# Side-chain swaps in a minibinder against a PaaI family thioesterase

The target, a PaaI family thioesterase from Roseobacteraceae: MVGYRTEIDTQTGACLVMLELAPQHLNRNGLLHGGIVATLMDVVCGNTASQHFDAALHPPVVTVSLTLSYIAAARSGQVVASATATGGGASLAYVAGELVDGRGQILATATGVFKRIRG

The starting binder, 70 residues long: SEEEEEEIRELEALLRAARTQRATLRSFIERFLDSDNERVREFARQILAELDRQYGPAIKALEAELEELQ

A model of the two together, with the target as the first chain:
């Protein structure tokens, strides 16, 4: 079984990133590394922003800002990152992200601003 | 022109930020490439590829825009 995958929800077109936790994903205190959380949120929010601008073209985007709030610890099981575009215009997209465990508990949230590049 | 110079400065700042963010995230994730666990190594390879897919085109697009203005 692959411990990491990305899916697109065919009903909404939303990007989901899934990770099955292994001990190596955990820091010395047995908690999911903050760097992994940051990476998952950047990826899911960036893909969501790109899709928001144009789902067919998937234009390149850059992170203008990404603010994370670490809410609860994760030790085992599956975690799922997802994001929703909350606003924007032709060149900026505002995105809200969340990371949840298999029970639906929120582990982290993100607020991001992404800029469309060329096109 | 003054407007053109301001645009160049803006694009250069975005390019520096994009390069820095990519390097920071990659540097953290690359540490998992040497894990004893193949599933963790696969995780690292896949998320690094995702980072490159996101940042690569964006950095190239910024570089191209800067080249056009110069």
């Amino acid at each position: 079984m692959v411990g990491y995958r990305t899916e697109i929800d065919t009903q909404t077109g939303a990007c989901l990133v899934m990770l099955e936790l292994a001990p190596q994903h955990l820091n010395r205190n047995g908690l999911l590394h903050g760097g992994i959380v940051a990476t998952l949120m950047d990826v899911v929010c960036g893909n969501t922003a790109s899709q928001h601008f144009d789902a067919a073209l998937h234009p390149p985007v850059v992170t203008v800002s990404l603010t994370l709030s670490y809410i609860a610890a994760a030790r085992s099981g599956q975690v799922v990152a997802s994001a929703t575009a909350t606003g924007g215009g032709a060149s900026l997209a505002y995105v809200a992200g969340e990371l949840v465990d298999g029970r639906g508990q929120i582990l982290a949230t993100a607020t991001g601003v992404f800029k469309r590049i060329r096109g | 022109s003054e407007e053109e110079e301001e645009e160049i400065r803006e694009l250069e700042a975005l390019l520096r930020a994009a390069r820095t963010q990519r390097a920071t995230l990659r540097s953290f994730i690359e540490r998992f490439l040497d894990s004893d666990n193949e599933r963790v190594r696969e995780f690292a390879r896949q998320i690094l590829a995702e980072l490159d897919r996101q940042y690569g085109p964006a950095i190239k697009a910024l570089e191209a825009e800067l080249e056009e203005l110069q």

In the starting model, two binder helices lay across the target. They covered its helical residues from H25 to N47, strand residues including Y4, L19 and V62, and loop residues including H33, I117 and R118. All structures here were modeled, and every verdict on binding is a prediction drawn from the modeled interface, not a measurement. Each design made one swap in the current lead, initially the starting binder, and was compared with it.

## Design 1: I47E

I47, in the binder's second helix, packed against target Y4 and T39. Swapping it for glutamate was predicted to be strongly deleterious. No reliable pose emerged, probably because burying a carboxylate there cost hydration without supplying a partner charge.

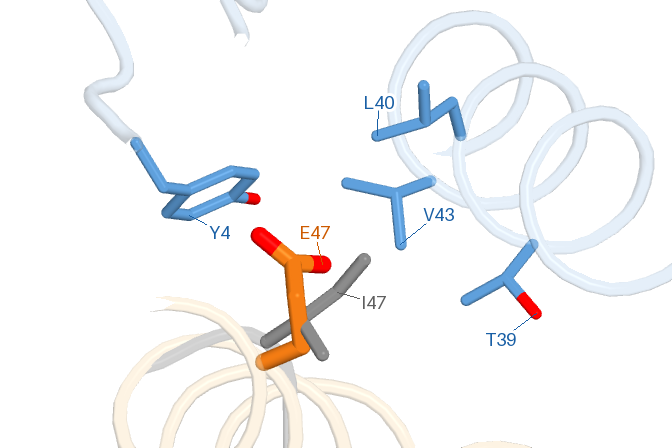
I47E laid onto the earlier pose near target Y4, T39, L40 and V43, with the old side chain gray, the new one orange and target residues blue. Here and below, any dashes link polar atoms that lie close in one sampled model; some don't hold up in repeat predictions, and the text doesn't count them.

## Design 2: F28V

F28, in the first helix, rested on target H33, G35 and I36. With valine there, the design came out far behind in the prediction. Its placement was uncertain. Glycine leaves an open patch on a helix, which valine may have been unable to cover as a ring did.

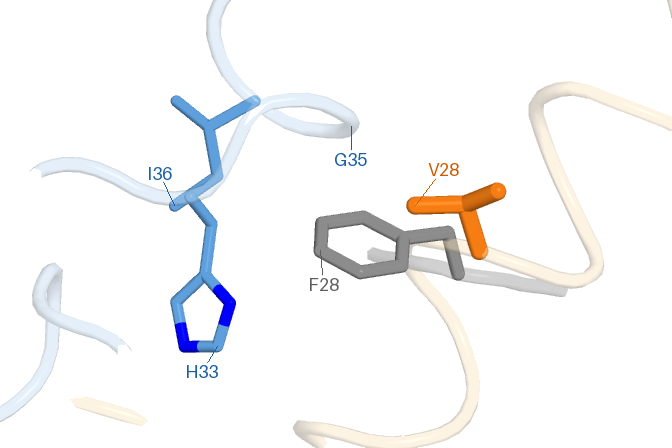
F28V beside target H33, G35 and I36.

## Design 3: L25H

The first helix also set L25 against target T39 and D42. Histidine was predicted to diminish binding sharply. The complex could not be modeled with confidence, suggesting that a rigid, polar ring was a poor substitute for leucine.

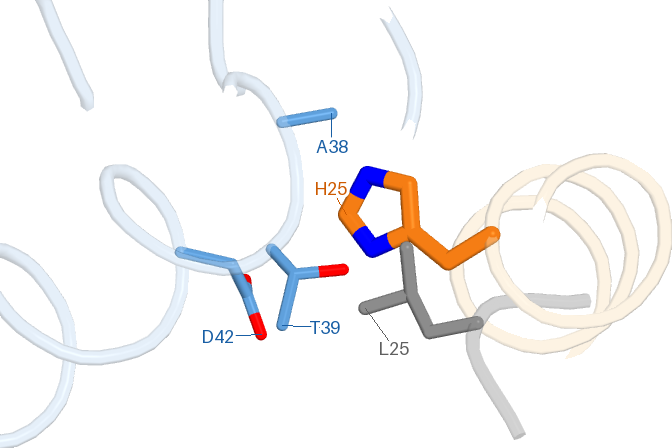
L25H beside target A38, T39 and D42.

## Design 4: E68Q

Near the end of the second helix, E68 formed a salt bridge with target R118. Removing its charge was predicted to be neutral, and the lead stayed the same. Q68 made no lasting target contact. The bridge had probably contributed little, as is common for ion pairs exposed to water.

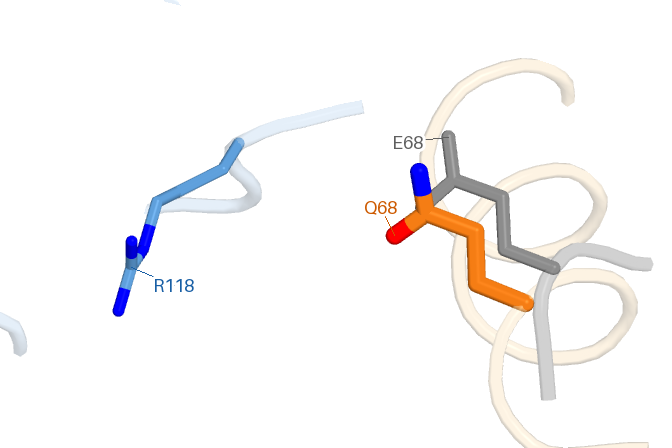
E68Q beside target R118.

## Design 5: F43W

F43, early in the second helix, nestled among target Y4, L19, H25 and I36. Tryptophan was predicted to boost binding greatly, and this design became the current lead. W43 touched the same residues, while binder L51 lost contact with target V43. The larger indole ring probably filled the pocket more completely.

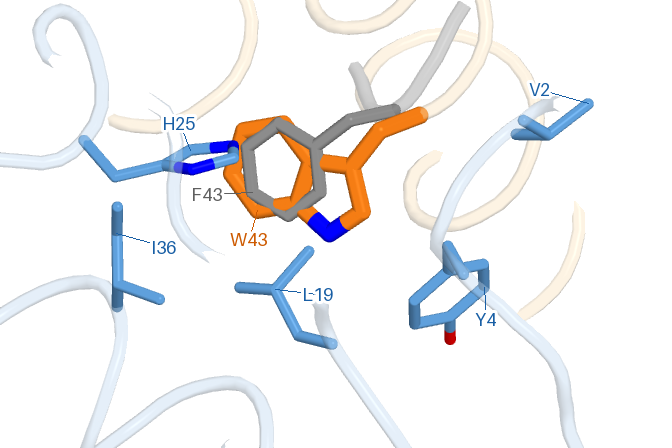
F43W among target V2, Y4, L19, H25 and I36.

## Design 6: L25H

In the lead carrying W43, binder L25 still met target T39 and D42. Swapping it for histidine in this background was predicted to be highly deleterious. Again there was no trustworthy pose, so tryptophan apparently could not compensate for losing this leucine.

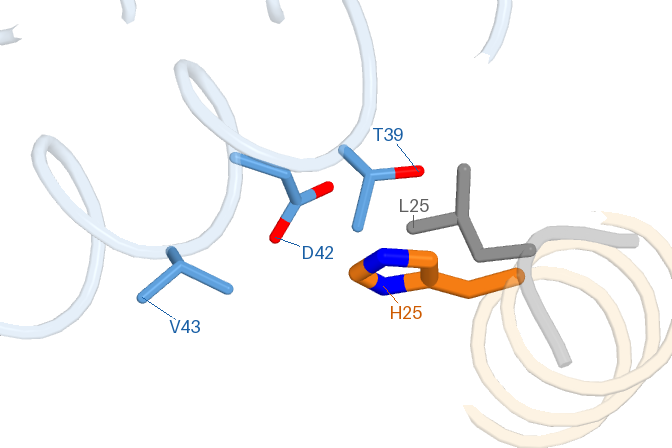
L25H laid onto the earlier pose near target T39, D42 and V43.

## Design 7: E42R

E42, in the second helix, lay against target V2. The charge reversal came out level in the prediction and was not kept. R42 only grazed V2, binder R39 lost its hydrogen bond to the target M1 backbone, and binder Y55 stopped packing on target D42. Charge seemed to matter little at this edge.

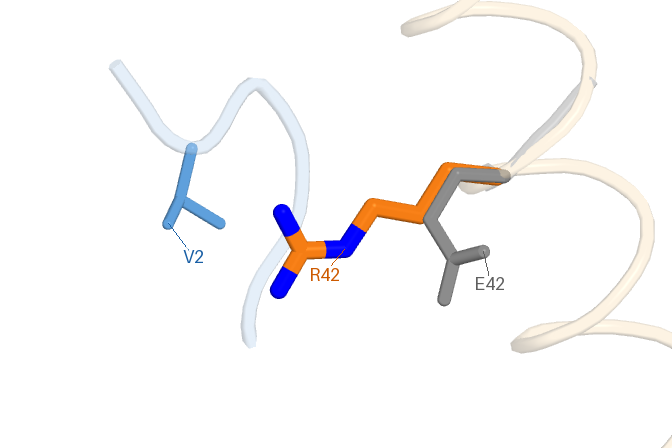
E42R beside target V2.

## Design 8: L25F

Binder L25, the neighbor of target T39 and D42, was swapped for phenylalanine. The design fell far behind in the prediction. F25 kept both contacts and reached target A38, but binder L14 left target V62 and binder Y55 no longer packed on D42. The ring may have wedged the surfaces apart. Since histidine also fared badly, leucine's shape seemed important beyond its hydrophobicity.

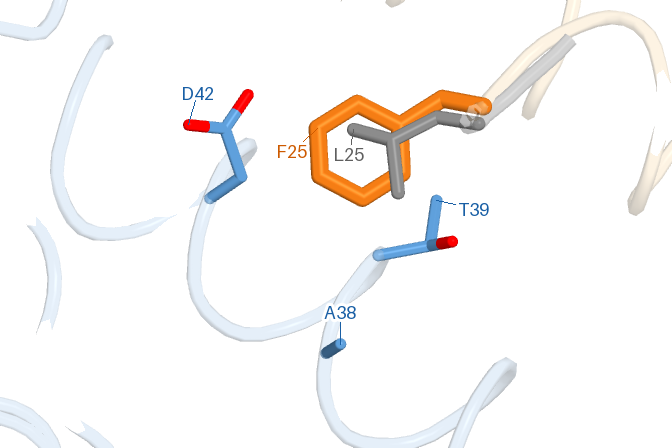
L25F beside target A38, T39 and D42.

## Design 9: F28I

Isoleucine replaced binder F28, which spanned target H33, G35 and I36. This swap was predicted to diminish binding. I28 touched only G35, and binder L14, F32 and R39 lost contacts with target V62, H33 and M1, respectively. Like valine, a branched side chain seemed a poor match for this shallow patch.

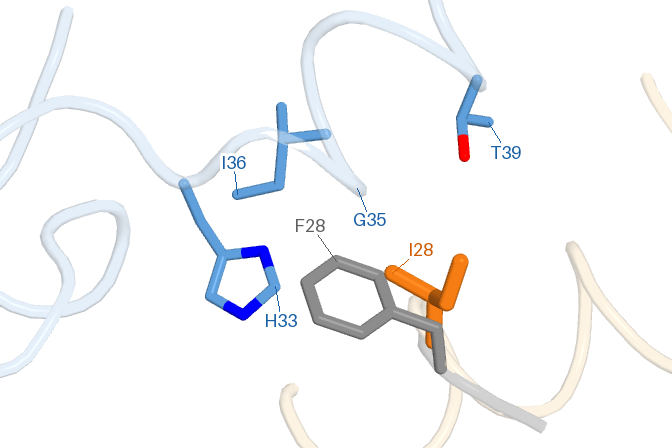
F28I beside target H33, G35, I36 and T39.

## Design 10: E50S

Midway along the second helix, E50 packed on target V43 and hydrogen-bonded to target N47. Serine came out behind in the prediction. It retained V43 but bonded to target Y4 instead, while binder L51 regained V43. Serine was probably too short to reach N47, and the new bond did not appear to compensate.

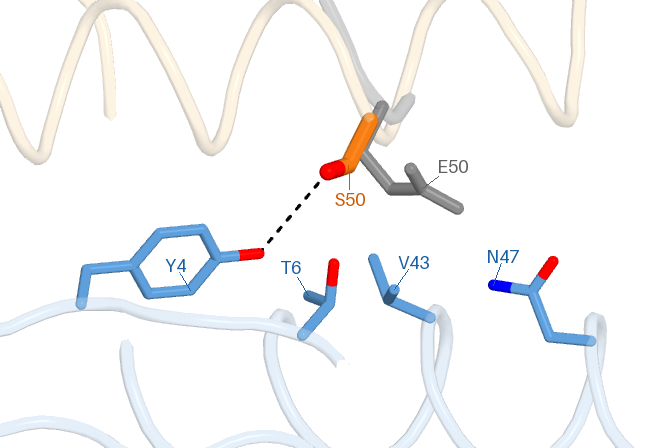
E50S among target Y4, T6, V43 and N47.

## Design 11: E50N

The same glutamate, linking target V43 and N47, was swapped for asparagine. A large drop in binding was predicted. N50 bonded to target Y4 and lost both original contacts. Binder E42 and Y55 also stopped packing on target V2 and D42, respectively. Both shorter residues thus pointed to glutamate's reach, and possibly its charge, as useful.

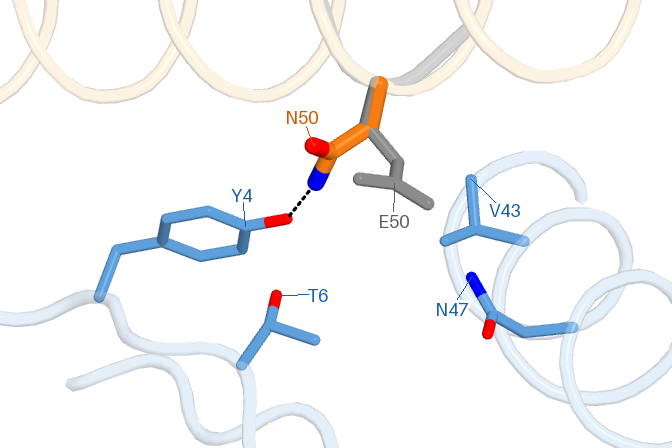
E50N among target Y4, T6, V43 and N47.

## Design 12: A58V

A58, in the second helix, just brushed target P60, V61, V62 and I117. Valine was predicted to be severely deleterious. No dependable pose was found. The light contacts may have concealed a gap too narrow for two more methyl groups.

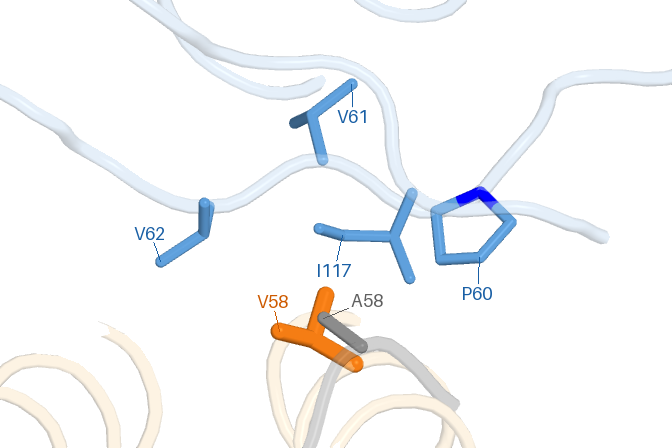
A58V beside target P60, V61, V62 and I117.

## Design 13: F32I

Toward the end of the first helix, F32 leaned on target H33 and I36. Its swap to isoleucine came out far behind in the prediction. With the pose unresolved, a plausible explanation was the loss of a broad aromatic face against those residues.

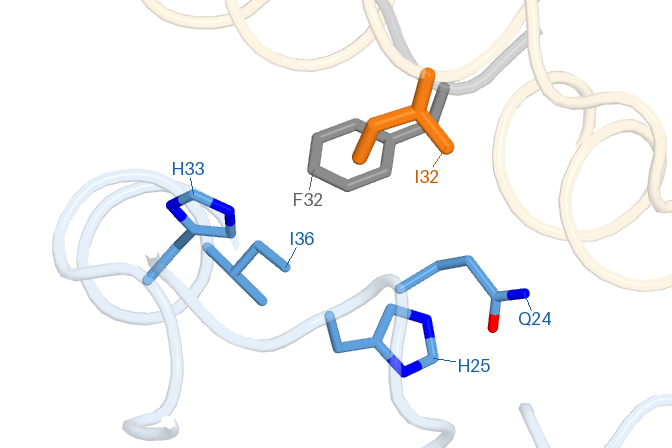
F32I laid onto the earlier pose near target Q24, H25, H33 and I36.

## Design 14: F28H

Histidine took the place of binder F28 over target H33, G35 and I36. The swap was predicted to be neutral and was not adopted. H28 touched only G35. Binder L51 regained target V43 and binder Y55 bonded to target T63, while binder L14 and L62 left target V62 and binder F32 left H33. Isoleucine had also touched only G35, so that contact did not explain the difference. A flat ring may have been what mattered.

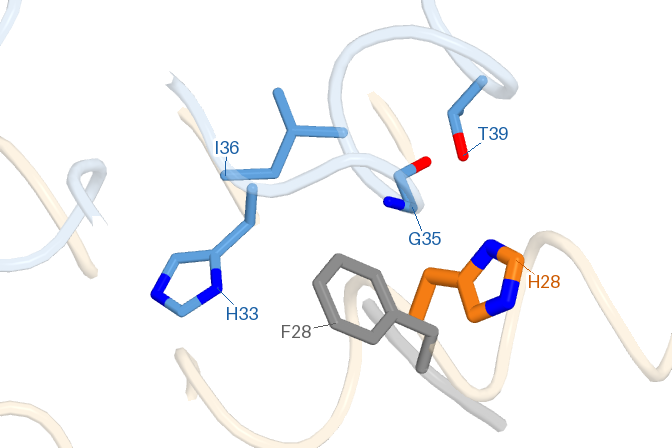
F28H beside target H33, G35, I36 and T39.

## Design 15: A58G

Binder A58, lightly touching target P60, V61, V62 and I117, was trimmed to glycine. This was predicted to diminish binding greatly. G58 still skimmed all but V61. Binder A18, Y55 and P57 gained contacts with target V62, T63 and P60, respectively, but binder L14 left V62 and binder E65 lost its bond to the target R118 backbone. Glycine may have loosened the helix or let it shift, whereas alanine supported it without valine's bulk.

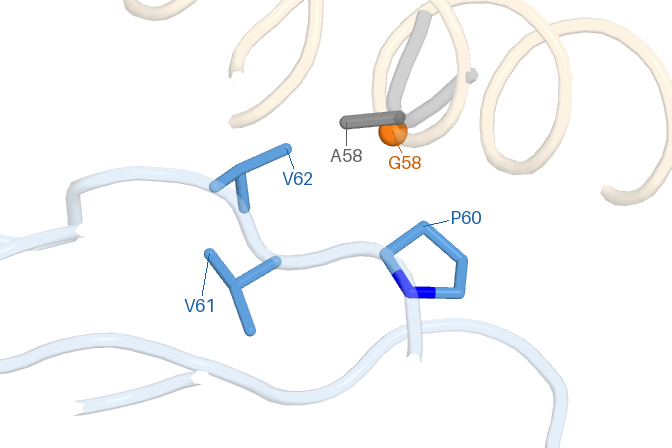
A58G beside target P60, V61 and V62.

## Design 16: F28L

Binder F28, covering target H33, G35 and I36, was swapped for leucine. The design landed far behind in the prediction, with no convincing pose. Valine, isoleucine and leucine had all trailed where histidine held level, which suggested that planarity counted for more than hydrophobicity.

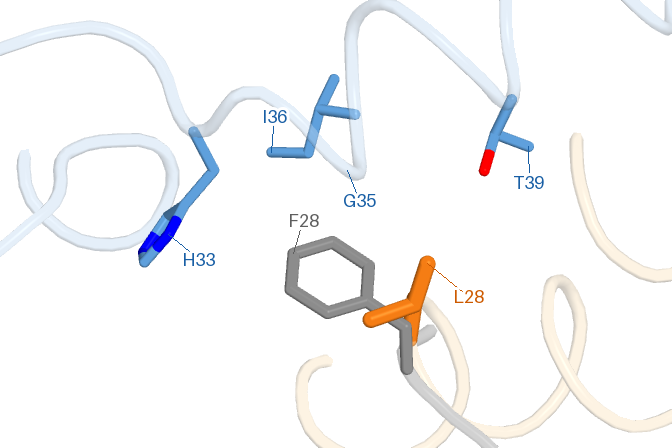
F28L beside target H33, G35, I36 and T39.

## Design 17: Q54K

Q54, in the second helix, sat against target G46. Lysine was predicted to leave binding essentially unchanged, and glutamine was retained. K54 formed a salt bridge with target D42 and a hydrogen bond with target T63. However, binder I47 lost target T39 and binder E50 lost its bond to target N47, so gains and losses may have canceled.

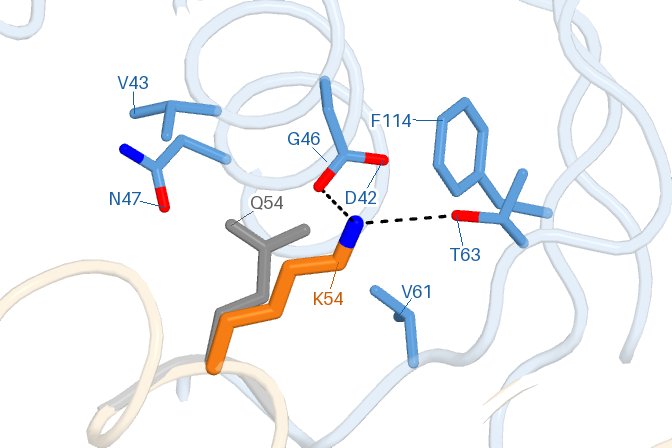
Q54K among target D42, V43, G46, N47, V61, T63 and F114.

## Design 18: E65N

Late in the second helix, E65 hydrogen-bonded to the backbone of target R118. Asparagine was predicted to be beneficial, and this design became the current lead. N65 bonded to the same backbone, so the contacts did not explain the gain. A shorter, uncharged side chain may have paid less in flexibility and hydration.

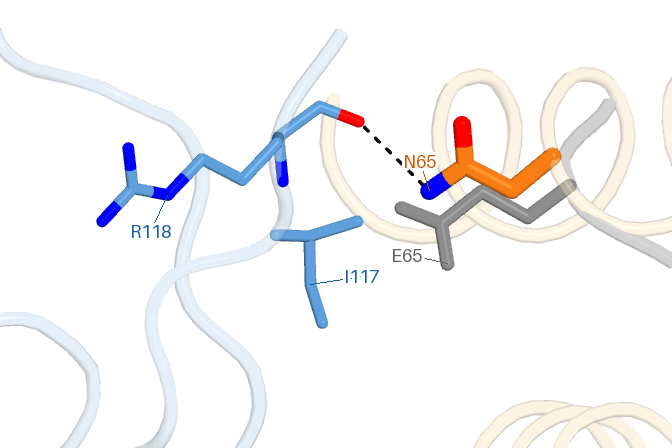
E65N beside target I117 and R118.

## Design 19: I47R

In the lead carrying W43 and N65, arginine replaced binder I47, which packed on target Y4 and T39. The swap was predicted to be strongly deleterious and yielded no reliable pose. With both charges disfavored, the site appeared to need a nonpolar side chain.

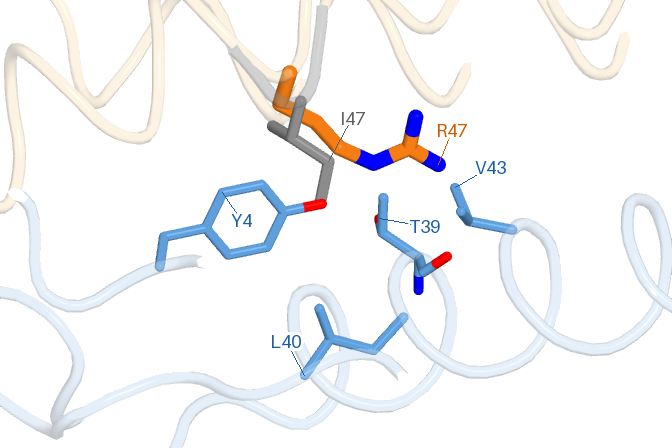
I47R laid onto the earlier pose near target Y4, T39, L40 and V43.

## The final design

The best design overall was design 18, carrying F43W and E65N: SEEEEEEIRELEALLRAARTQRATLRSFIERFLDSDNERVREWARQILAELDRQYGPAIKALEANLEELQ

It came out far ahead of the starting binder in the prediction, and its interface was modeled with confidence.

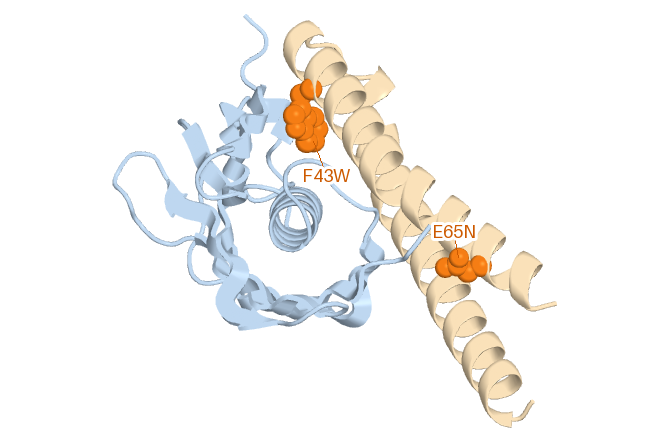
The final complex, with the target pale blue, the binder pale orange and the changed side chains as orange spheres.

## What the target wanted

The predictions favored a closely fitted, largely nonpolar core. Binder position 43 did best with tryptophan, in the pocket of target Y4, L19, H25 and I36. Around target H33, G35 and I36, they favored rings: phenylalanine or histidine at binder position 28 and phenylalanine at 32. Binder L25 and I47 suited the surface around target T39, and A58 suited the gap by target P60 to V62.

Among polar contacts, the predictions favored glutamate at binder position 50, reaching target N47, and asparagine at 65, against the target R118 backbone. Binder positions 42, 54 and 68 tolerated the charge changes tried. The swaps to avoid, on these predictions, were charges at binder position 47, rings at 25, branched aliphatic residues at 28 or 32, shorter side chains at 50, and either growing or trimming the alanine at 58.